# Reshaping a helical minibinder on the flagellar rod protein FlgC

The binder covered a long stretch of FlgC, a flagellar basal-body rod protein, here from Planctomycetota and possibly only one domain of it. Much of this surface ran along a helix rich in valine, alanine and leucine. Beside it lay strands and loops with exposed phenylalanines and a scattering of charged side chains.

The target sequence: MFGSLDISTSALVANRTRLDAISANLANAEVPVDPRSTEIPFSEKVVFFAPGDPASGNPFGVHISEIRPRNDFRLQYDPKHPFADANGNVRYPNIDPVVQQANAMLATRSYDANLAAVEATKSMLDASLRIIA

The starting design, a two-helix minibinder of 94 residues: GKSPEEVLEKIQQVEGKNMVKLNEKRDKAIEEYREERRKIEEKAAKKKKGKGGDKKEVKKELKKAAKEFAKKLTKIYEEFAEEMQKENAKILAQ

Predicted complex (target, then binder):
Amino acid sequence: MFGSLDISTSALVANRTRLDAISANLANAEVPVDPRSTEIPFSEKVVFFAPGDPASGNPFGVHISEIRPRNDFRLQYDPKHPFADANGNVRYPNIDPVVQQANAMLATRSYDANLAAVEATKSMLDASLRIIA
Amino acid sequence: GKSPEEVLEKIQQVEGKNMVKLNEKRDKAIEEYREERRKIEEKAAKKKKGKGGDKKEVKKELKKAAKEFAKKLTKIYEEFAEEMQKENAKILAQ
Repeated sequence: MFGSLDISTSALVANRTRLDAISANLANAEVPVDPRSTEIPFSEKVVFFAPGDPASGNPFGVHISEIRPRNDFRLQYDPKHPFADANGNVRYPNIDPVVQQANAMLATRSYDANLAAVEATKSMLDASLRIIA
Repeated sequence: GKSPEEVLEKIQQVEGKNMVKLNEKRDKAIEEYREERRKIEEKAAKKKKGKGGDKKEVKKELKKAAKEFAKKLTKIYEEFAEEMQKENAKILAQ
């Protein structure tokens, strides 16, 4: 079983999946809600982590337990917009780019920290294996 | 010394624990920032937006809130990285 490699991969996958959600949030932040559409409008994807990796059966590490929509919307005054309501407001997902950009930075840095910890662990194990071998 | 498998298991436990703590602190910091932003915007709405001076002051307050949020996230990350390094170093020294 590849426990150490699995935990490193699970944390890296979880952070990568969070970055994908952040990218989707940023790409949709300025996409207005069509009030005539029957489709569920885009809302912020919020990623939740939990310990362990159920896919591999590994009780250690981290995985994404849920990606939940945050159904919070903002109004922007734009009376010329085709989707404007009677008050001249257009409805958008309430996706704050400050939050998303800060989340991306933290996810990238925690990805780097996890990678550094994995590399340090591998270096120590390699040194031990060279002594034994 | 401990076996390589035992060392790896303990490292895995440290990573999992610290990643969960990091995300909890991150989520709390985001919630606090959103609340602060909401307060700033509500105060501006009560003063009847549309005044140039009020709009400039609101943007300045929002920028300050964003800056404090970034500082808090940086501190949260630094504590996470430091704790993980300390715990891993202790495990590897055994």

All structures and binding changes here came from computation, and none was measured. A script chose the replacements, and each variant was compared with the baseline, the best design up to that point. Replacements always refer to the binder.

## Variant 1: positions 13 and 23

Glutamine 13 was changed to alanine and asparagine 23 to histidine. Gln13 had rested on target Phe60, while Asn23 had hydrogen-bonded to target Arg18 and touched target Phe49.

The variant was predicted to bind more weakly and was dropped. It could not be placed on the target with confidence. Histidine may have been a poor partner for the arginine, but either replacement could have been responsible.

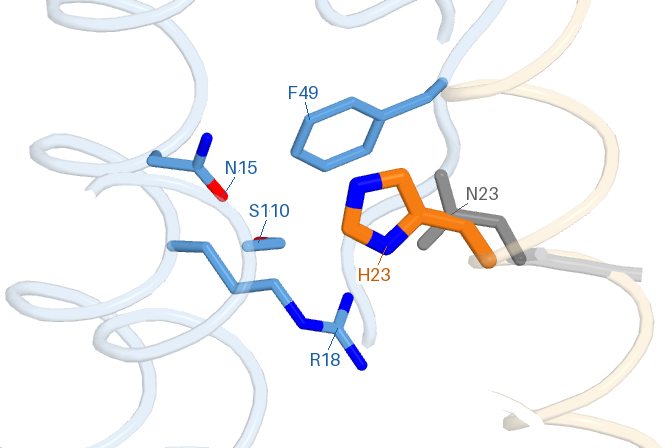
Asparagine 23 to histidine near target Arg18 and Phe49, with the old side chain in gray, the new one in orange and target residues in blue. Here and below, any dashes link polar atoms that lie close in one sampled model; a bond that most other predictions lack is treated as absent in the text.

## Variant 2: position 23

Asparagine 23, the neighbor of target Arg18 and Phe49, was changed to glutamate.

This was predicted to improve binding, and the variant became the baseline. Glu23 stayed against Phe49 and formed a salt bridge with Arg18. A negative charge probably suited this spot all the more because the binder's own Arg26 sat close to that target arginine.

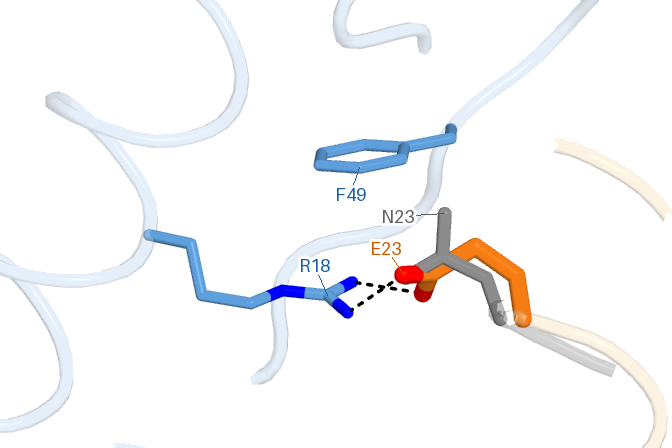
Asparagine 23 to glutamate, with target Arg18 and Phe49.

## Variant 3: positions 23 and 73

Glutamate 23 went to leucine and leucine 73 to tyrosine. Glu23 had paired with target Arg18, and Leu73, on the second helix, had packed against target Ala102.

Predicted binding was far weaker, with no reliable binding geometry, so the baseline stood. Leucine could not form the salt bridge, and tyrosine may have been too bulky against the target helix.

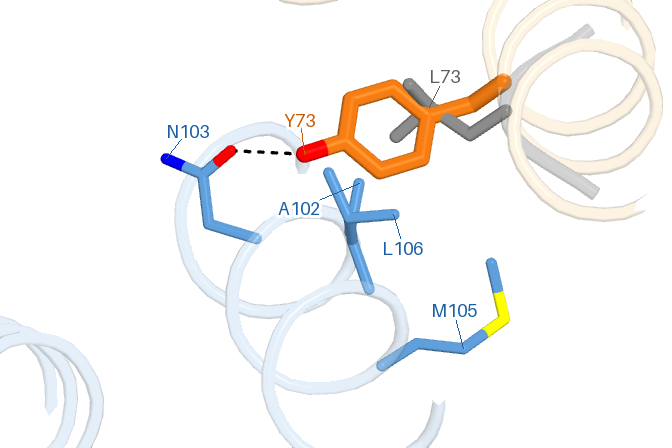
Leucine 73 to tyrosine, with target Ala102, Asn103, Met105 and Leu106.

## Variant 4: position 30

Isoleucine 30, which lay against target Val99, was changed to leucine.

Conservative as it looked, the replacement was predicted to impair binding severely and was discarded. No dependable pose emerged to explain why. Leucine branches farther from the backbone than isoleucine does, so its shape may have fitted poorly here.

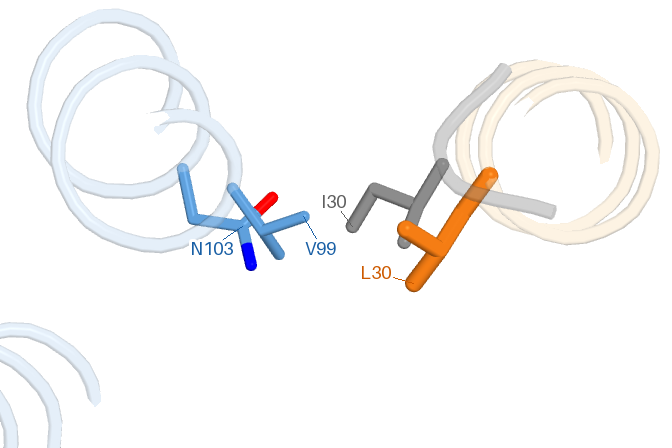
Isoleucine 30 to leucine, with target Val99 and Asn103.

## Variant 5: positions 15 and 19

Glutamate 15 became serine and methionine 19 became leucine. Glu15 had hydrogen-bonded to target Ser8, and Met19 had touched target Phe49 and Val62.

Predicted binding was essentially unchanged, and the baseline was kept. Ser15 bonded to target Asn114 instead, while Leu19 met target Ala11 and Val62. Each position seemed to trade one contact for a comparable one.

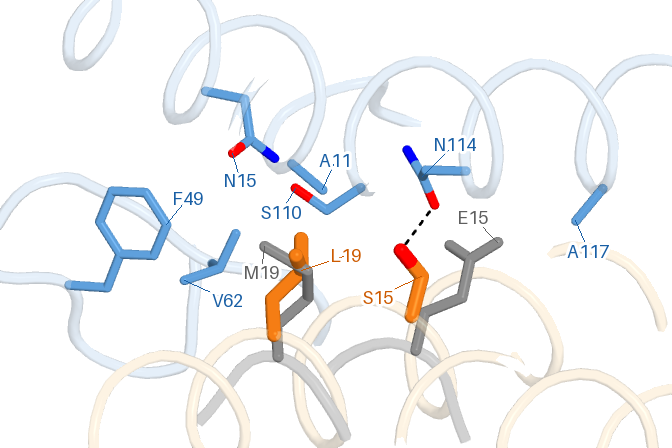
Methionine 19 to leucine and glutamate 15 to serine, with target Ala11, Phe49, Val62 and Asn114.

## Variant 6: positions 12 and 22

Glutamine 12 was changed to methionine and leucine 22 to histidine. In the baseline they rested on target Phe60 and Leu106, respectively.

The pair was predicted to impair binding and was not kept. The pose was uncertain, but a polar histidine may have suited Leu106 poorly, and methionine removed a side chain able to form hydrogen bonds.

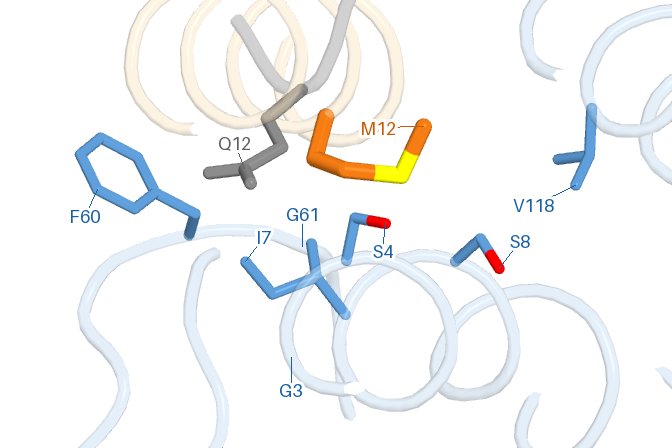
Glutamine 12 to methionine, with target Ile7, Ser8, Phe60 and Gly61.

## Variant 7: positions 12 and 34

Glutamine 12, beside target Phe60, again went to methionine, now with arginine 34 to histidine. Arg34 had formed a salt bridge with target Glu44 while lying against the like-charged target Arg70.

This variant was predicted to bind much more weakly and was set aside without a trustworthy pose. Histidine, shorter and mostly neutral, probably could not maintain the bridge, though Met12 may have contributed too.

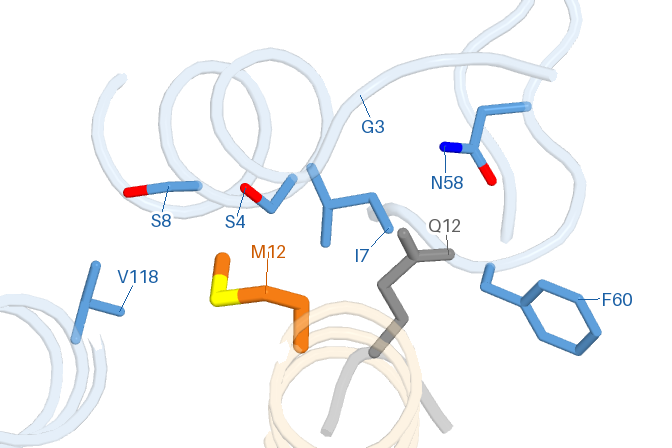
Glutamine 12 to methionine, with target Ser4, Ile7, Asn58 and Phe60.

## Variant 8: positions 33 and 66

Tyrosine 33 was changed to methionine and alanine 66 to glutamate. Tyr33 had hydrogen-bonded to target Asp96 and covered target Val98 and Val99. Ala66 had also been next to Val98 in the starting design.

A large loss of binding was predicted, and the baseline stayed. The model settled on no clear arrangement. Losing the tyrosine's hydroxyl and ring, or placing a charge beside a valine, could each have been costly.

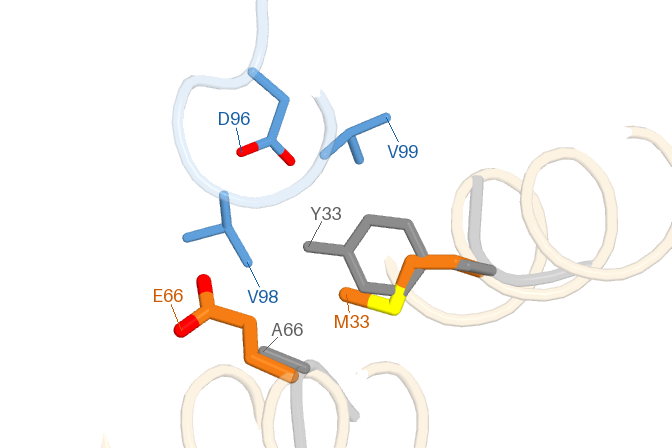
Tyrosine 33 to methionine and alanine 66 to glutamate, with target Asp96, Val98 and Val99.

## Variant 9: positions 12 and 15

Glutamine 12 went to glutamate and glutamate 15 to asparagine. Gln12 had touched target Phe60, and Glu15 had bonded to target Ser8.

The variant was predicted to bind more tightly, and both replacements were carried forward. Glu12 packed against target Ile7, Phe60 and Gly61 and hydrogen-bonded to target Ser10, while Asn15 bonded to target Asn114. Binder Met19 and Met84 gained contacts with target Ser110 and Ala113, although binder Tyr77 lost a hydrogen bond to the backbone of target Arg109. The pair may have seated the first helix more snugly.

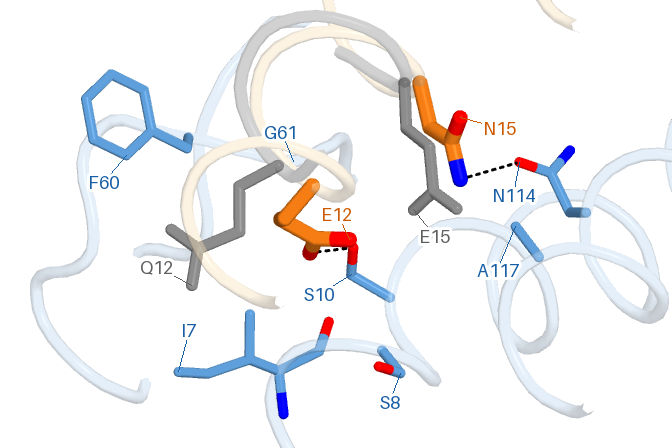
Glutamine 12 to glutamate and glutamate 15 to asparagine, with target Ile7, Ser10, Phe60 and Asn114.

## Variant 10: positions 33 and 34

Tyrosine 33 became asparagine and arginine 34 became histidine. The old residues had engaged target Asp96, Val98 and Val99, and target Glu44 and Arg70, respectively.

These replacements were predicted to impair binding heavily and were abandoned. No confident placement was found. Shortening both side chains plausibly put their acidic partners out of reach and uncovered the valines.

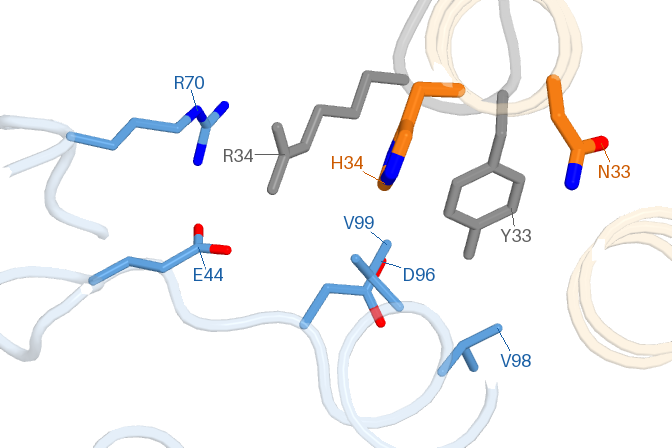
Arginine 34 to histidine and tyrosine 33 to asparagine, overlaid on the baseline's pose, with target Glu44, Arg70, Asp96 and Val99.

## Variant 11: positions 12 and 13

Glutamate 12 was changed to methionine and glutamine 13 to alanine. Both had touched target Phe60, and Glu12 had also reached target Ile7, Gly61 and Ser10.

Weaker binding was predicted, so neither was retained. Ala13 still touched Phe60, but Met12 gave up the glutamate's contacts and lay against target Val118. Every variant with Met12 had fared worse, suggesting a preference for a polar residue, although methionine was never tried alone.

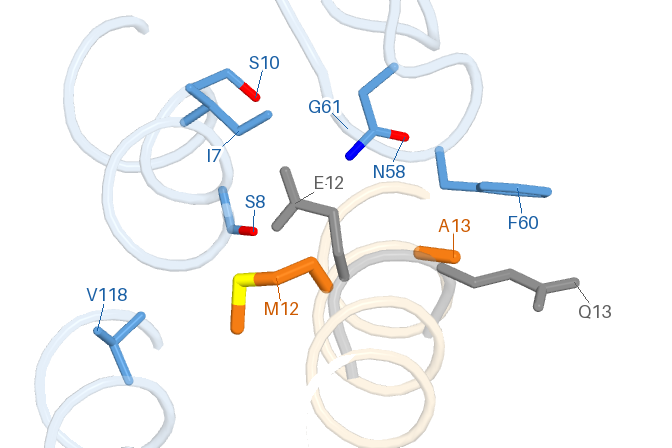
Glutamate 12 to methionine and glutamine 13 to alanine, with target Ile7, Ser10, Phe60 and Val118.

## Variant 12: positions 77 and 91

Tyrosine 77 went to phenylalanine and isoleucine 91 to valine. Tyr77 had packed against target Leu106 and Arg109, whereas Ile91 had no lasting contact with the target.

Together they were predicted to improve binding, and both joined the baseline. Phe77 kept the tyrosine's neighbors and added target Ala113, while binder Ile11 and Met19 picked up target Thr121 and Asn114. The hydroxyl, no longer bonded to the target, may have been dispensable. Val91 stayed off the interface, but an indirect contribution could not be excluded.

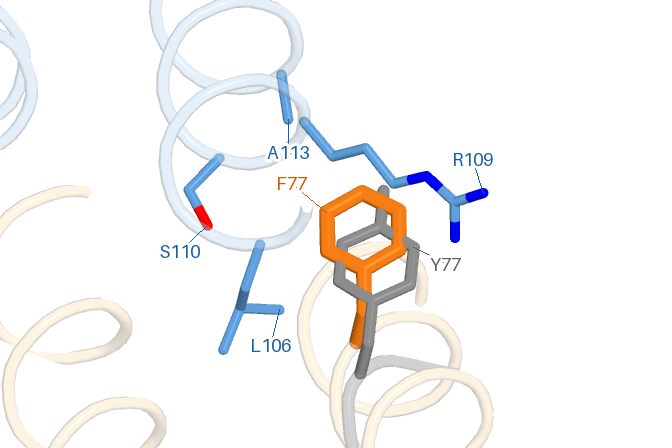
Tyrosine 77 to phenylalanine, with target Leu106, Arg109, Ser110 and Ala113.

## Variant 13: positions 9 and 92

Glutamate 9 became asparagine and leucine 92 became threonine. Glu9 had only grazed target Asn58, and Leu92 had rested on target Thr121 and Met124.

The variant was predicted to bind about as well as the baseline, which stayed in place. Asn9 reached target Phe60, while Thr92 kept only a faint touch on the leucine's partners. Either the changes offset each other or neither mattered much.

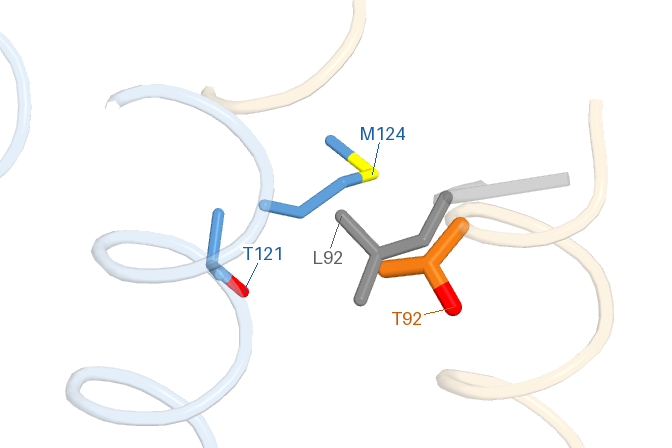
Leucine 92 to threonine, with target Thr121 and Met124.

## Variant 14: positions 19 and 30

Methionine 19 and isoleucine 30 were both changed to serine. Met19 had spanned target Phe49, Val62, Ser110 and Asn114, and Ile30 had touched target Val99.

Little change in binding was predicted, and the serines were not adopted. Ser19 only brushed the target and Ser30 made no steady contact. Binder Glu12 and Asn15 also lost hydrogen bonds, while binder Leu73 gained target Asn103. The contacts did not explain this tolerance, but leucine's earlier trouble at position 30 now looked more like poor fit than a need for isoleucine.

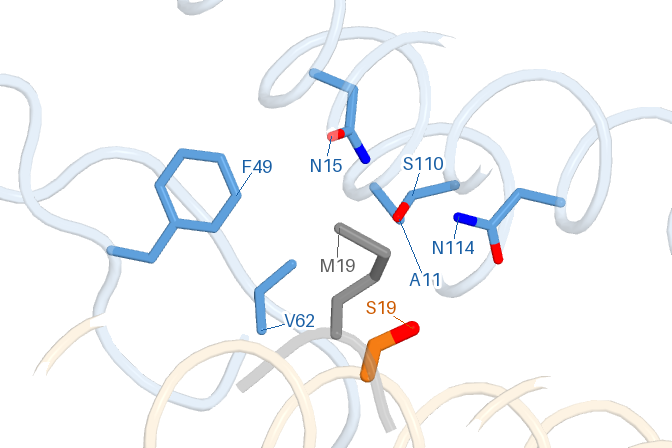
Methionine 19 to serine, with target Ala11, Phe49, Val62 and Asn114.

## Variant 15: positions 15 and 20

Asparagine 15 was changed to tyrosine and valine 20 to glutamine. Asn15 had hydrogen-bonded to target Asn114, and Val20 had sat against target Pro51.

Tighter binding was predicted, making this the new baseline. Tyr15 packed on target Val62 and Asn114, and Gln20 stayed on Pro51. Binder Glu12 exchanged its hydrogen bonds to target Ser10 for a backbone bond with target Gly61, and binder Glu9 met target Phe60. The larger ring may have filled space between the target's strand and helix, though its effect was not separated from that of Gln20.

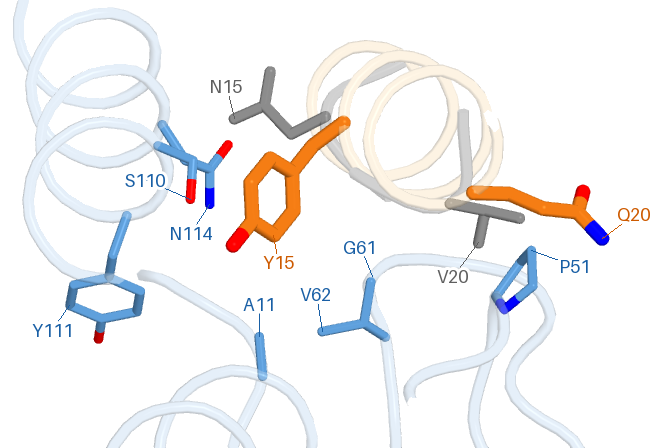
Asparagine 15 to tyrosine and valine 20 to glutamine, with target Pro51, Val62 and Asn114.

## Variant 16: position 4

Proline 4, which touched target Phe2 and Leu125, went to phenylalanine.

The replacement was predicted to impair binding and was left out. Phe4 kept only Leu125, and farther along the helix, binder Gln20, Leu22 and Glu23 lost packing contacts, despite gains on the second helix. Swapping a compact, helix-starting proline for a large ring may have shifted the whole first helix.

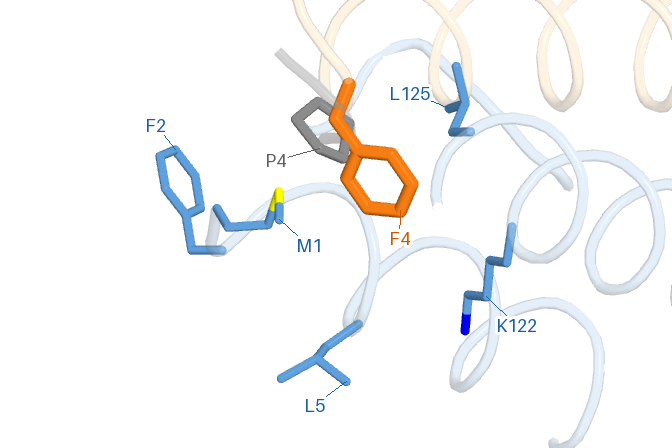
Proline 4 to phenylalanine, with target Phe2, Leu5 and Leu125.

## Variant 17: positions 8 and 20

Leucine 8 became glutamate and glutamine 20 became phenylalanine. Leu8 had nestled among target Leu5, Val118 and Thr121, and Gln20 had touched target Pro51.

This variant was predicted to bind more weakly, leaving the baseline unchanged. Phe20 remained on Pro51, but Glu8 retained only Leu5, and binder Glu12 slipped off target Phe60. A charge in this largely nonpolar patch was the likelier cause, though not a proven one.

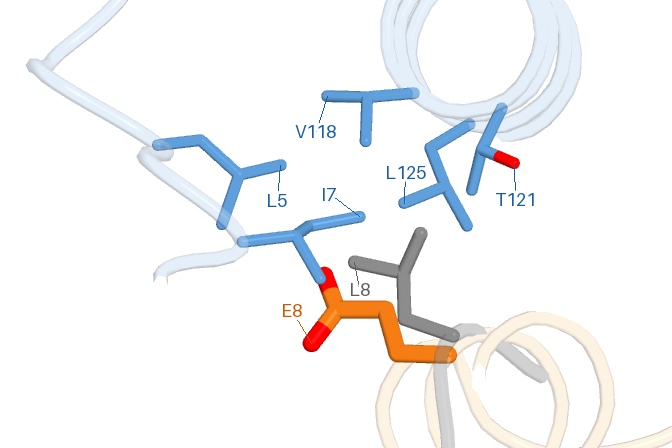
Leucine 8 to glutamate, with target Leu5, Val118 and Thr121.

## Variant 18: positions 15 and 33

Tyrosine 15 was changed to aspartate and tyrosine 33 to leucine. Tyr15 had lain on target Val62 and Asn114, and Tyr33 on target Val98 and Val99, with its hydroxyl bonded to target Asp96.

Predicted binding fell sharply, no credible pose was found, and the variant was rejected. Position 15 had accepted several side chains, whereas every variant lacking Tyr33 had done far worse. That pointed toward Tyr33, although it was never replaced alone.

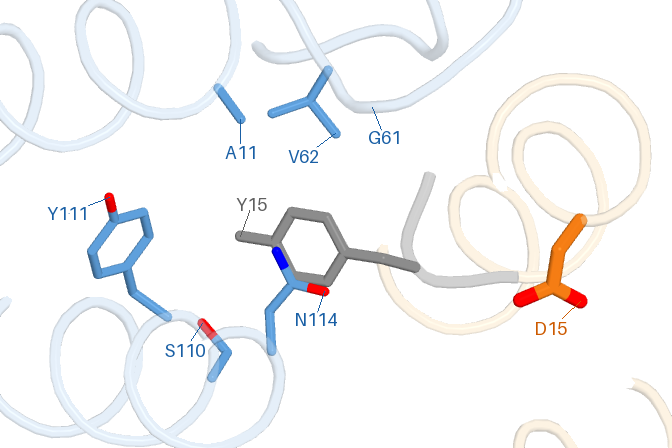
Tyrosine 15 to aspartate, overlaid on the baseline's pose, with target Ala11, Val62 and Asn114.

## What this surface of FlgC wants from a binder

The best design was variant 15, which carried Glu12, Tyr15, Gln20, Glu23, Phe77 and Val91. It was predicted to bind far more tightly than the starting design, with a confidently modelled interface.

Its sequence: GKSPEEVLEKIEQVYGKNMQKLEEKRDKAIEEYREERRKIEEKAAKKKKGKGGDKKEVKKELKKAAKEFAKKLTKIFEEFAEEMQKENAKVLAQ

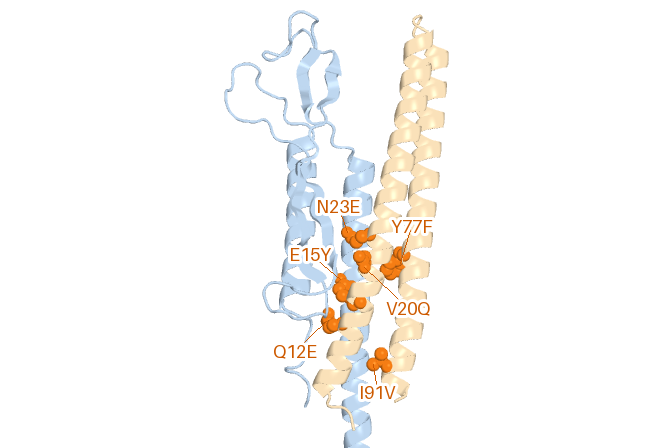
The final complex, with the target in pale blue, the binder in pale orange and the side chains that differ from the start as orange spheres.

The predictions favored an acidic residue at binder position 23, facing target Arg18, the only gain traced to a single replacement. They also favored keeping Tyr33 over target Asp96, Val98 and Val99, and Arg34 opposite target Glu44, though that evidence came from paired replacements.

Along the target helix, the preferred design kept nonpolar side chains: Leu73 on target Ala102, Leu22 and Phe77 on target Leu106, and Leu8 on target Val118. It placed a polar Glu12 by target Phe60 and Gly61, and an aromatic Tyr15 between target Val62 and Asn114. Positions 9, 19 and 92 appeared more forgiving.

The predictions argued most directly against leucine at position 30 and phenylalanine at position 4. Less directly, they disfavored methionine at 12, a charge at 8, and any replacement that gave up the polar links to target Arg18, Glu44 or Asp96.